Designing a nanobody against the PH domain of Rho guanine nucleotide exchange factor 9

The target is the pleckstrin homology (PH) domain of rat Rho guanine nucleotide exchange factor 9. The site lies on several beta strands and an adjoining loop, where aromatic and aliphatic side chains mix with charged ones.

Target sequence: ELIYTGEMAWIYQPYGRNQQRVFFLFDHQMVLCKKDLIRRDILYYKGRIDMDKYEVIDIEDGRDDDFNVSMKNAFKLHNKETEEVHLFFAKKLEEKIRWLRAFREERK

Starting nanobody: QVQLQESGGGLVQAGGSLRLSCAASGNIFDFLALGWYRQAPGKERELVASIVLFVSTNYADSVKGRFTISRDNAKNTVYLQMNSLKPEDTAVYYCAAGNFILRSSRTPRASFMAYWGQGTQVTVSS

Predicted starting complex, target first:
Amino acid sequence: ELIYTGEMAWIYQPYGRNQQRVFFLFDHQMVLCKKDLIRRDILYYKGRIDMDKYEVIDIEDGRDDDFNVSMKNAFKLHNKETEEVHLFFAKKLEEKIRWLRAFREERK
Amino acid sequence: QVQLQESGGGLVQAGGSLRLSCAASGNIFDFLALGWYRQAPGKERELVASIVLFVSTNYADSVKGRFTISRDNAKNTVYLQMNSLKPEDTAVYYCAAGNFILRSSRTPRASFMAYWGQGTQVTVSS
């Protein structure tokens, strides 16, 4: 049921702030949580992404003019109907690869 | 507002079994903590079983090996399978849900749960 979990930097839409979130990937959806700034052992539920509405897009490292940021270990979810975008940055290339593999498993 | 509704309680002989259901009006993936609590007359409400972070289960010592908590995500339902019931299991059973957790704690405290059902009576006769 749970496919993969990890913490990543996250930007919602090109104008969004870079935020740290903990993600839990399941069949058909991914849950986003926030760690409390002071009580680091507390997680708050912050939302869900309906994975059936999004495409997973790998992003090569480099400058991205649309987001005006340097892309490193990044990928995005793109909503095919609304053009909504969630941009993710993994801390390590290995972790990005694990996330992409997990999304392929979810897509089966 | 999320509503929780328990069902499946009743009267049962000692050694018997019951399955409680808790239907949620919303999506149960919105909750980081789900649990069953019980309260016997004259006693404090106590945790019976919980699911934390979708997969981590915990049980009160008094019910381990006899009770099983589970969830059906497609039906937005949480279950409590109660086997080998004893008279001391007699109580009102409540379903509860919370939208935050303490990762350092193994069990969610009742005071941290934001949503509660109305309860269902379980009575175990000798």

All structures and outcomes here come from computed models of the complex, not from measurements. Numbering is sequential along each chain and follows no antibody scheme. Each trial makes substitutions in the incumbent, the best binder so far, and is compared with it.

1. Q: Binder Ile101, in CDR3, packs against target Leu43 and shares a backbone hydrogen bond with it. What does Ile101Leu do? A: Predicted affinity falls, and the model finds no reliable placement for the nanobody. Isoleucine's beta-branching may favor the extended backbone needed to pair with a target strand.

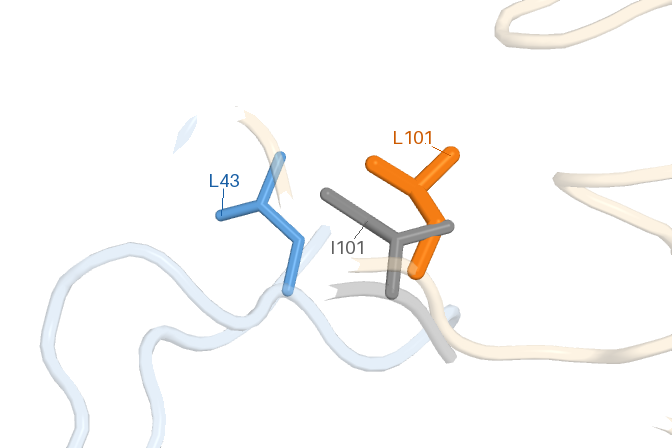
Ile101Leu beside target Leu43, with the old side chain gray, the new one orange and the target's residues blue. The close-ups each come from a single predicted structure, whose polar contacts are dashed; only those that persist from model to model count as bonds in the text.

2. Q: In CDR3, Asn99 forms a backbone hydrogen bond with target Tyr45, and Phe100 rests on target Tyr44. How does Asn99Asp/Phe100Trp fare? A: The pair is predicted to be tolerated, ranking about level, so the incumbent stays. Trp100 reaches target Ile42 as well as Tyr44, while Asp99 loses the backbone bond and only grazes the strand. Contacts also shift from CDR1 toward CDR2, and the gains and losses may cancel.

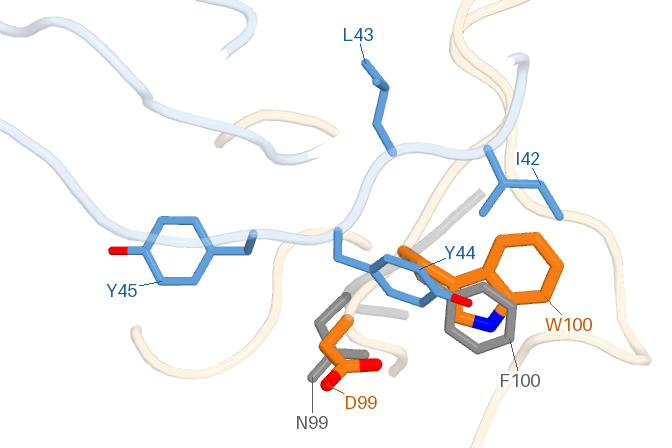
Asn99Asp/Phe100Trp with target Ile42, Leu43, Tyr44 and Tyr45.

3. Q: Binder Leu32, in CDR1, lies against target Cys33, Leu43, Tyr44 and Tyr45. What follows from Leu32Val? A: The variant ranks worse and has no dependable pose. Valine is also hydrophobic, but it branches next to the backbone, a shape that may fit this spot poorly.

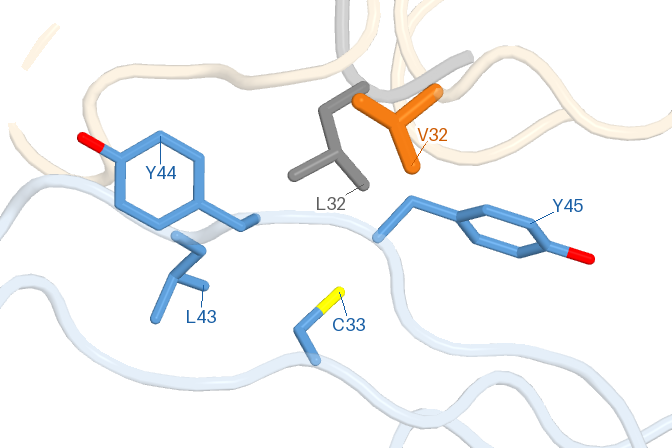
Leu32Val with target Cys33, Leu43, Tyr44 and Tyr45.

4. Q: Leu32Asp/Leu53Phe replaces that same leucine along with a CDR2 leucine that touches target Phe24. How does it compare? A: It is disfavored by the calculation, and the binding geometry is uncertain. Burying aspartate's charge against a largely nonpolar patch could be costly, though this trial cannot separate the two substitutions.

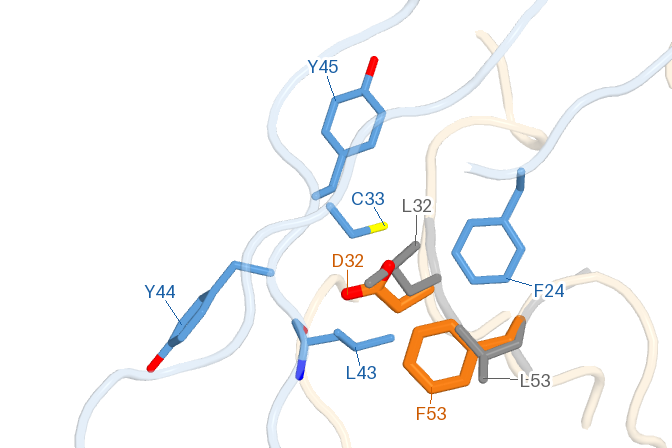
Leu32Asp/Leu53Phe laid onto the earlier design's pose, near target Phe24, Cys33 and Tyr45.

5. Q: In CDR3, Ile101 pairs with target Leu43, and Ser104 hydrogen-bonds to target Asp41. What happens with Ile101Phe/Ser104Gln? A: The design is predicted to bind worse, and no convincing complex emerges. Both side chains grow, so either might crowd the close approach of CDR3 to the target.

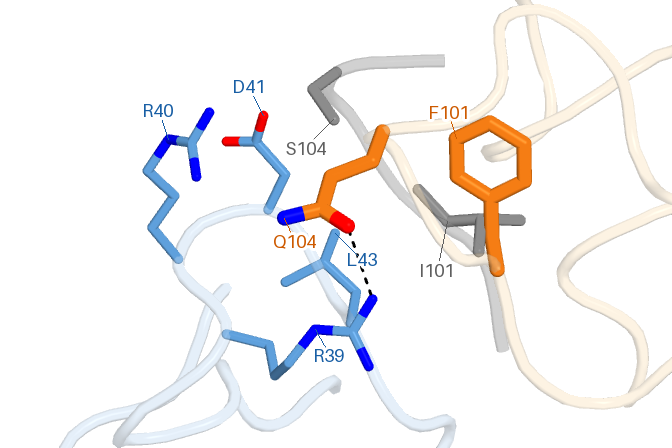
Ile101Phe/Ser104Gln with target Arg39, Arg40, Asp41 and Leu43.

6. Q: Binder Leu102, in CDR3, leans on target Ile42. What is the effect of Leu102Lys? A: Predicted affinity is essentially unchanged, and the substitution is not kept. Lys102 contacts target Asp41 and Ile42 but brings its positive charge near target Arg39. Its long hydrocarbon stem probably stands in for leucine.

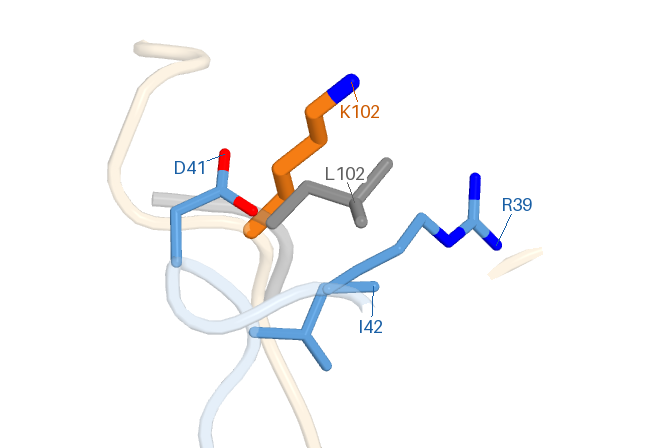
Leu102Lys with target Arg39, Asp41 and Ile42.

7. Q: In CDR1, Asp30 forms a salt bridge with target Arg48 and a hydrogen bond with target Tyr45, which binder Leu32 also touches. How does Asp30Met/Leu32Arg rank? A: It ranks worse, with no trustworthy pose. Methionine cannot keep the salt bridge, and arginine brings bulk and charge to a nonpolar patch. Either could be responsible.

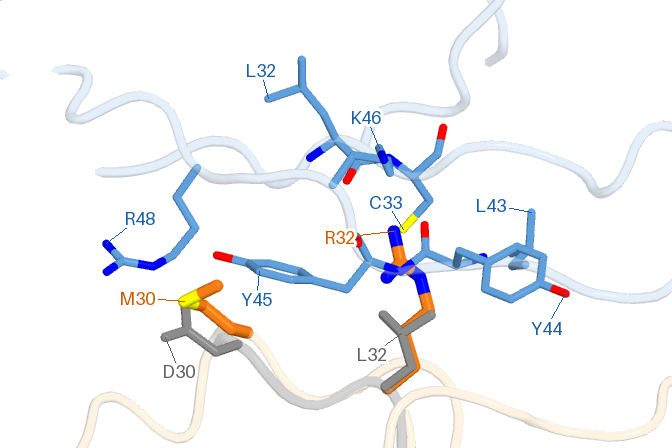
Asp30Met/Leu32Arg laid onto the earlier design's pose, near target Cys33, Tyr45 and Arg48.

8. Q: Binder Asn99 bonds to target Tyr45 backbone to backbone. What does Asn99Val do alone? A: It is predicted to be damaging, leaving the nanobody's placement unresolved. Although the bond uses main-chain atoms, the asparagine side chain may help hold CDR3 in the shape that allows it.

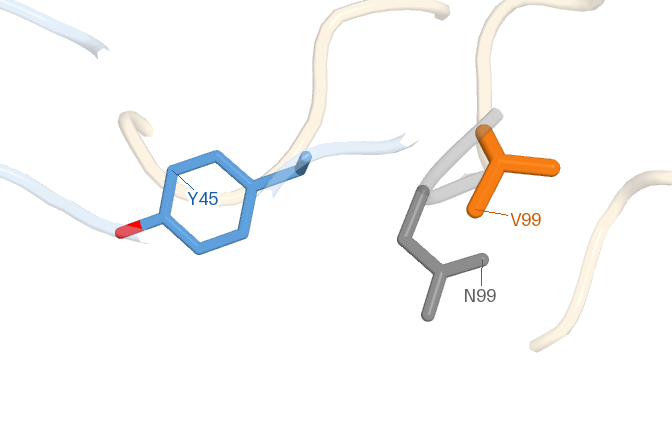
Asn99Val laid onto the earlier design's pose, beside target Tyr45.

9. Q: Asn27 in CDR1 touches target Arg48, and Leu102 in CDR3 touches target Ile42. What comes of Asn27Tyr/Leu102Pro? A: Predicted affinity falls, and the model cannot settle on a complex. Proline is a plausible cause because it constrains the backbone between two residues that hydrogen-bond to the target, but the tyrosine may contribute.

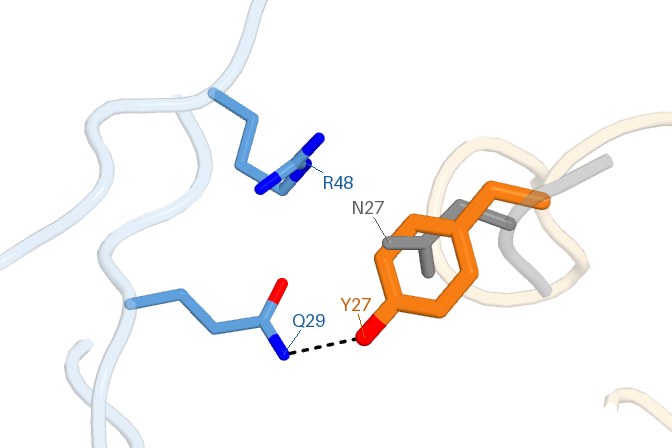
Asn27Tyr with target Gln29 and Arg48.

10. Q: Phe54 in CDR2 sits against target Phe24, Phe26 and Val31, while binder Leu102 meets target Ile42. How does Phe54His/Leu102Met fare? A: The calculation disfavors it and offers no reliable pose. Since position 102 accepts lysine, suspicion falls more on placing a polar histidine against a hydrophobic surface, though that substitution is not tested alone.

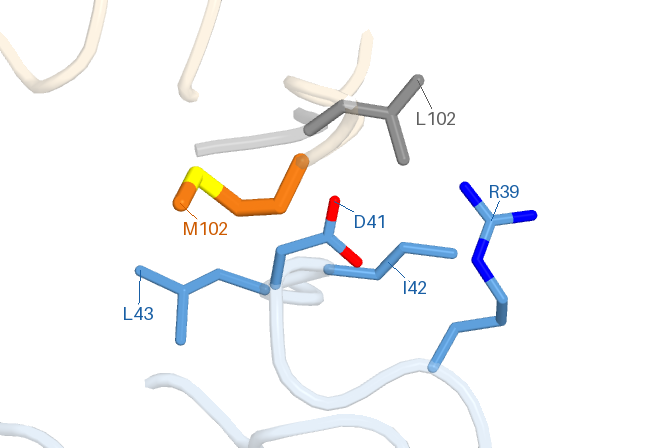
Leu102Met laid onto the earlier design's pose, near target Arg39, Asp41, Ile42 and Leu43.

11. Q: Phe29 in CDR1 contacts target Phe26 and Gln29, while Arg106 in CDR3 has no consistent partner. What does Phe29Asp/Arg106Leu bring? A: It is predicted to be advantageous and becomes the incumbent. Asp29 forms a salt bridge with target Arg48, and Leu106 brushes target Phe24. Binder Leu53 gains target Phe26, and binder Phe54 gains target Tyr45 and Arg48. Meanwhile, binder Asn27 lets go of target Arg48, and binder Asp30 of target Tyr45. The new charge pair and the resettled CDR2 may explain the gain, but neither substitution can be credited alone.

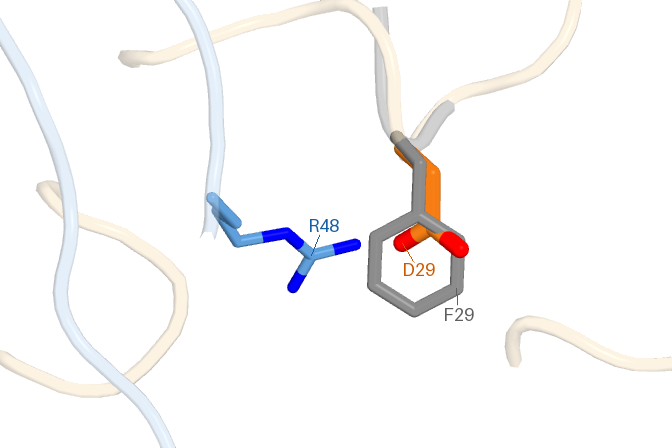
Phe29Asp beside target Arg48, with the old binder laid onto the new pose.

12. Q: Binder Leu32 now touches target Cys33 and Tyr45, and binder Leu53 touches target Phe24 and Phe26. Where does Leu32Tyr/Leu53Val rank? A: It ranks worse than the incumbent. Tyr32 keeps only target Tyr45, while Val53 leaves the phenylalanines for target Val31 and Tyr45, both of which binder Phe54 loses. Despite some added CDR3 contacts, more bulk at 32 and less at 53 may seat CDR2 less well.

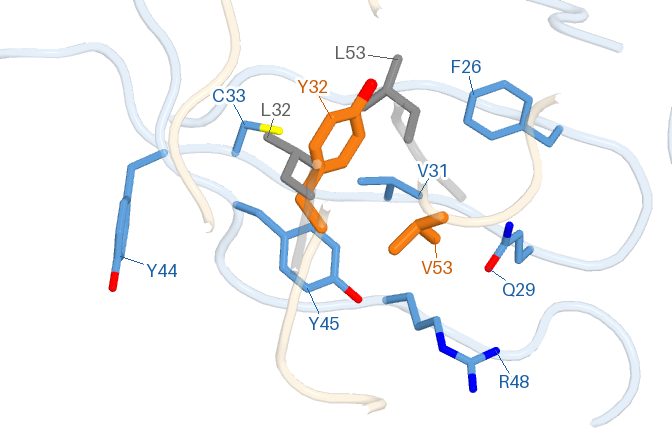
Leu32Tyr/Leu53Val with target Phe26, Val31, Cys33 and Tyr45.

13. Q: Arg103 in CDR3 forms a salt bridge with target Glu7, lies along target Val22 and Leu43 near Lys35, and bonds to the backbone of target Asp41. Binder Ile101 pairs with target Leu43. What about Ile101Leu/Arg103Gly? A: Predicted affinity falls sharply, and no credible pose remains. Ile101Leu is already unfavorable alone in the starting design. Glycine probably adds to the cost by removing arginine's side-chain contacts and loosening the loop.

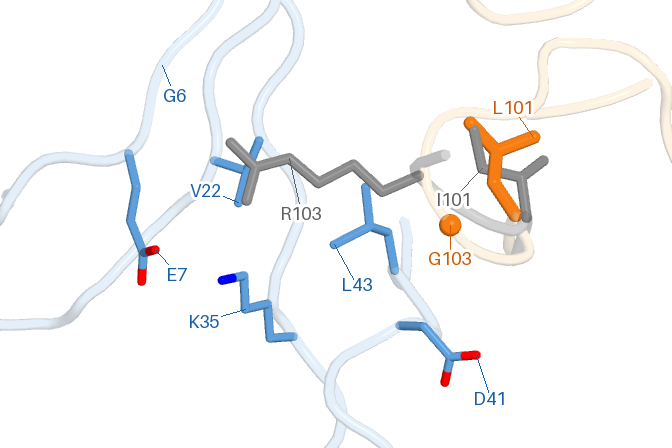
Ile101Leu/Arg103Gly with target Glu7, Val22, Lys35, Asp41 and Leu43.

14. Q: Binder Asp29 pairs its charge with target Arg48. What results from Asp29Trp? A: The variant is predicted to bind worse. Trp29 lies against the arginine, but the salt bridge is gone, as is the backbone bond between binder Asn99 and target Tyr45. Charge pairing seems more useful here than a large aromatic surface.

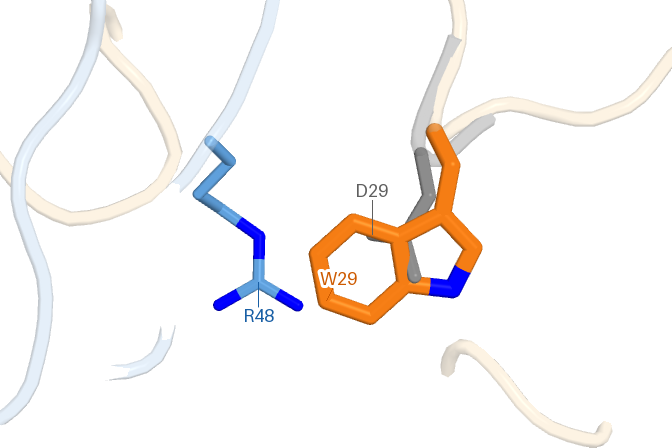
Asp29Trp beside target Arg48.

15. Q: Binder Asp29 and Arg103 form salt bridges with target Arg48 and Glu7, respectively. How does Asp29Thr/Arg103Ile compare? A: It is disfavored by the calculation. Thr29 only skims target Tyr45, while Ile103 keeps the backbone bond to target Asp41 and contacts target Leu43. Both salt bridges disappear, which likely outweighs any relief of repulsion from target Lys35.

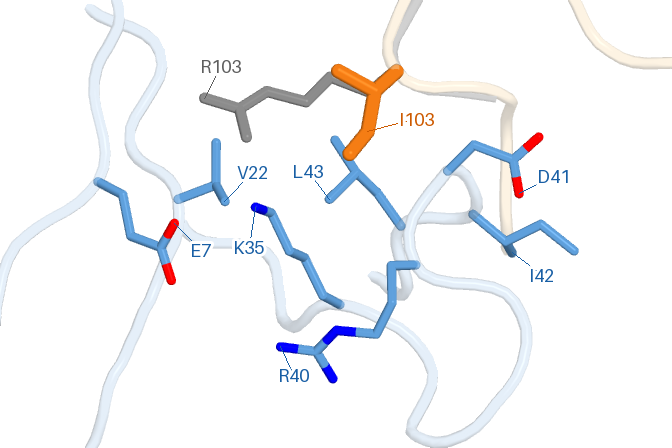
Arg103Ile with target Glu7, Val22, Lys35, Asp41 and Leu43.

16. Q: Binder Leu32 rests on target Cys33 and Tyr45. What does Leu32Gly do? A: Predicted affinity rises greatly, making this the new incumbent. Gly32 itself hardly reaches target Tyr45, but binder Leu53 gains target Cys33, and binder Asn99 settles against target Tyr44 and Tyr45. Binder Leu102 loses contact with target Asp41. Removing the side chain probably lets neighboring loops close in, or permits a backbone shape that other residues resist. Either reading fits the poorer results of variants carrying valine, aspartate, arginine or tyrosine here.

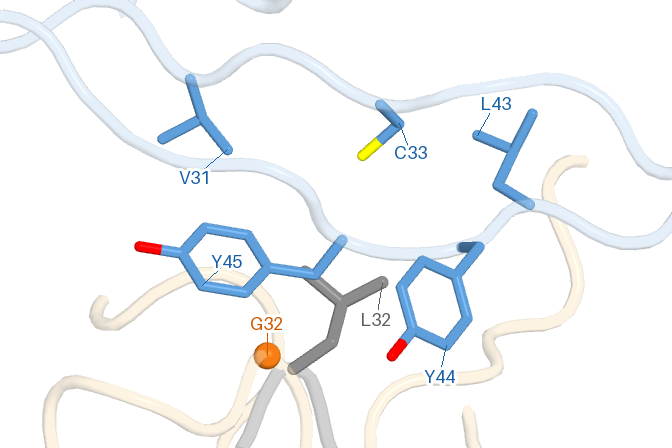
Leu32Gly with target Val31, Cys33, Leu43, Tyr44 and Tyr45.

17. Q: Binder Asn99 now contacts target Tyr44 and Tyr45 while keeping its backbone bond, and Phe112 in CDR3 touches target Ile42. What follows from Asn99Ser/Phe112Ile? A: The design ranks far worse. Ile112 still meets target Ile42, but Ser99 retains only target Tyr44. Binder Asp29 also loses its salt bridge, and binder Phe54 parts from target Val31. Together with the Asn99Val result, this suggests that asparagine helps organize the interface, although Phe112Ile may share the blame.

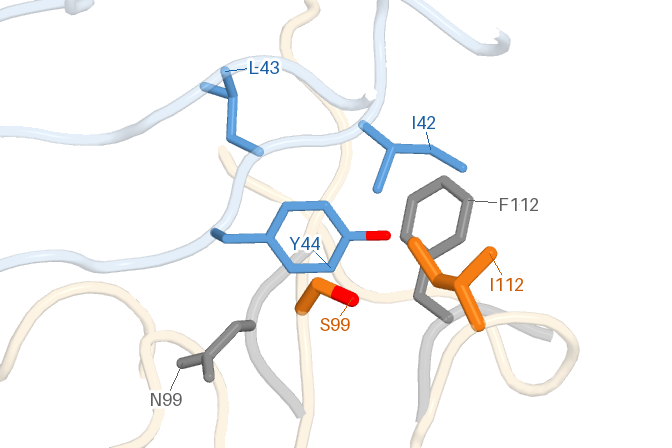
Asn99Ser/Phe112Ile near target Ile42, Leu43 and Tyr44, with the old binder laid onto the new pose.

18. Q: In CDR2, Leu53 contacts target Phe24, Phe26, Val31 and Cys33 and makes a backbone hydrogen bond to target Gln29, while Ser56 has no lasting contact. How does Leu53Phe/Ser56Ile fare? A: It is favored by the calculation and becomes the incumbent. Phe53 keeps leucine's contacts and adds target Tyr45, and Ile56 meets target Phe26, though binder Phe54 gives up target Val31. Fuller coverage of the hydrophobic patch is the likely benefit, from either substitution or both. The poorer result with Phe53 in trial 4 may therefore reflect the accompanying Asp32.

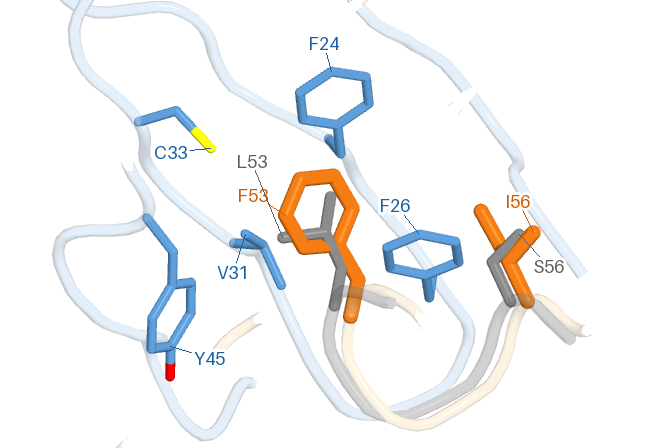
Leu53Phe/Ser56Ile with target Phe24, Phe26, Val31, Cys33 and Tyr45.

19. Q: Binder Phe53 covers that hydrophobic patch, and binder Asn99 lies against target Tyr44 and Tyr45. What is the effect of Phe53Trp/Asn99Gln? A: The pair is predicted to be damaging, so the incumbent stands. Trp53 has the same partners as phenylalanine. Gln99 keeps the backbone bond, but both it and binder Phe54 stop packing against target Tyr45. The larger side chains may disturb the fit, though these modest changes do not reveal which is responsible.

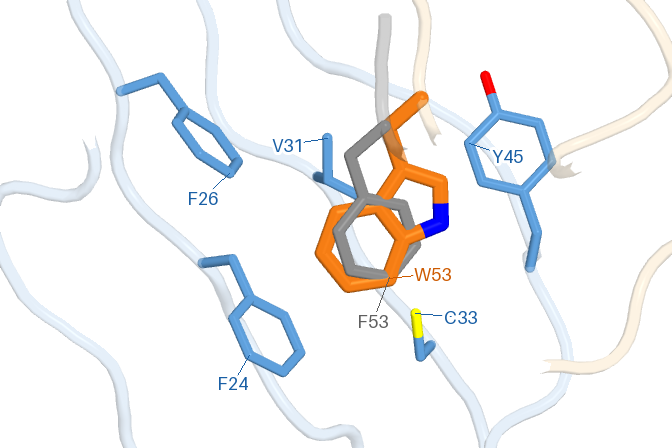
Phe53Trp with target Phe24, Phe26, Val31, Cys33 and Tyr45.

The best design overall is that of trial 18. It carries Phe29Asp/Leu32Gly/Leu53Phe/Ser56Ile/Arg106Leu, has a confidently modelled interface and is predicted to bind far better than the starting nanobody.

Final sequence: QVQLQESGGGLVQAGGSLRLSCAASGNIDDFGALGWYRQAPGKERELVASIVFFVITNYADSVKGRFTISRDNAKNTVYLQMNSLKPEDTAVYYCAAGNFILRSSLTPRASFMAYWGQGTQVTVSS

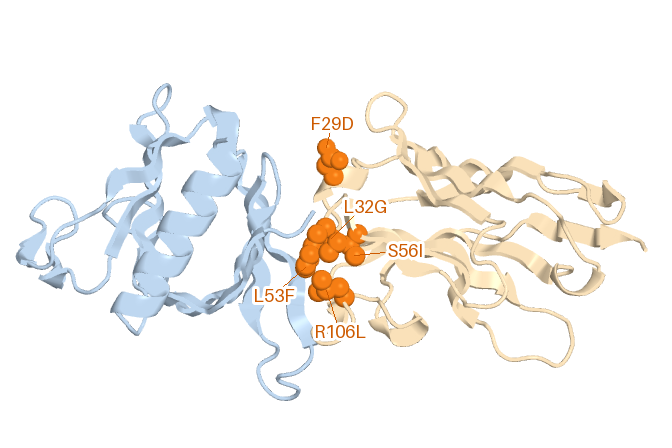
The whole final complex, with the target pale blue, the binder pale orange and the side chains that differ from the start as orange spheres.

The predictions favor a binder that covers the target's hydrophobic strand surface with CDR2. Binder Phe53 spans target Phe24, Phe26, Val31, Cys33 and Tyr45, while binder Phe54 lies against target Tyr45 and Arg48. Aliphatic residues complete the cover, with binder Val55 and Ile56 on target Phe26 and CDR3's Leu106 on target Phe24. Glycine is the preferred residue at binder position 32, apparently because it makes room for its neighbors.

They also favor backbone pairing through CDR3, from binder Asn99, Ile101 and Arg103 to target Tyr45, Leu43 and Asp41, respectively. Binder Phe100 and Phe112 add aromatic packing on target Ile42, and binder position 102 accepts leucine or lysine. Complementary charges flank this core, with binder Asp29 facing target Arg48 and binder Arg103 facing target Glu7.

On the same computed evidence, the things to avoid are a side chain at binder position 32, loss of the charges at 29 and 103, and probably proline at 102 or a polar residue at 54. Asn99 and Ile101 are best left in place, since no variant replacing them ranks better and even leucine at 101 lowers predicted affinity.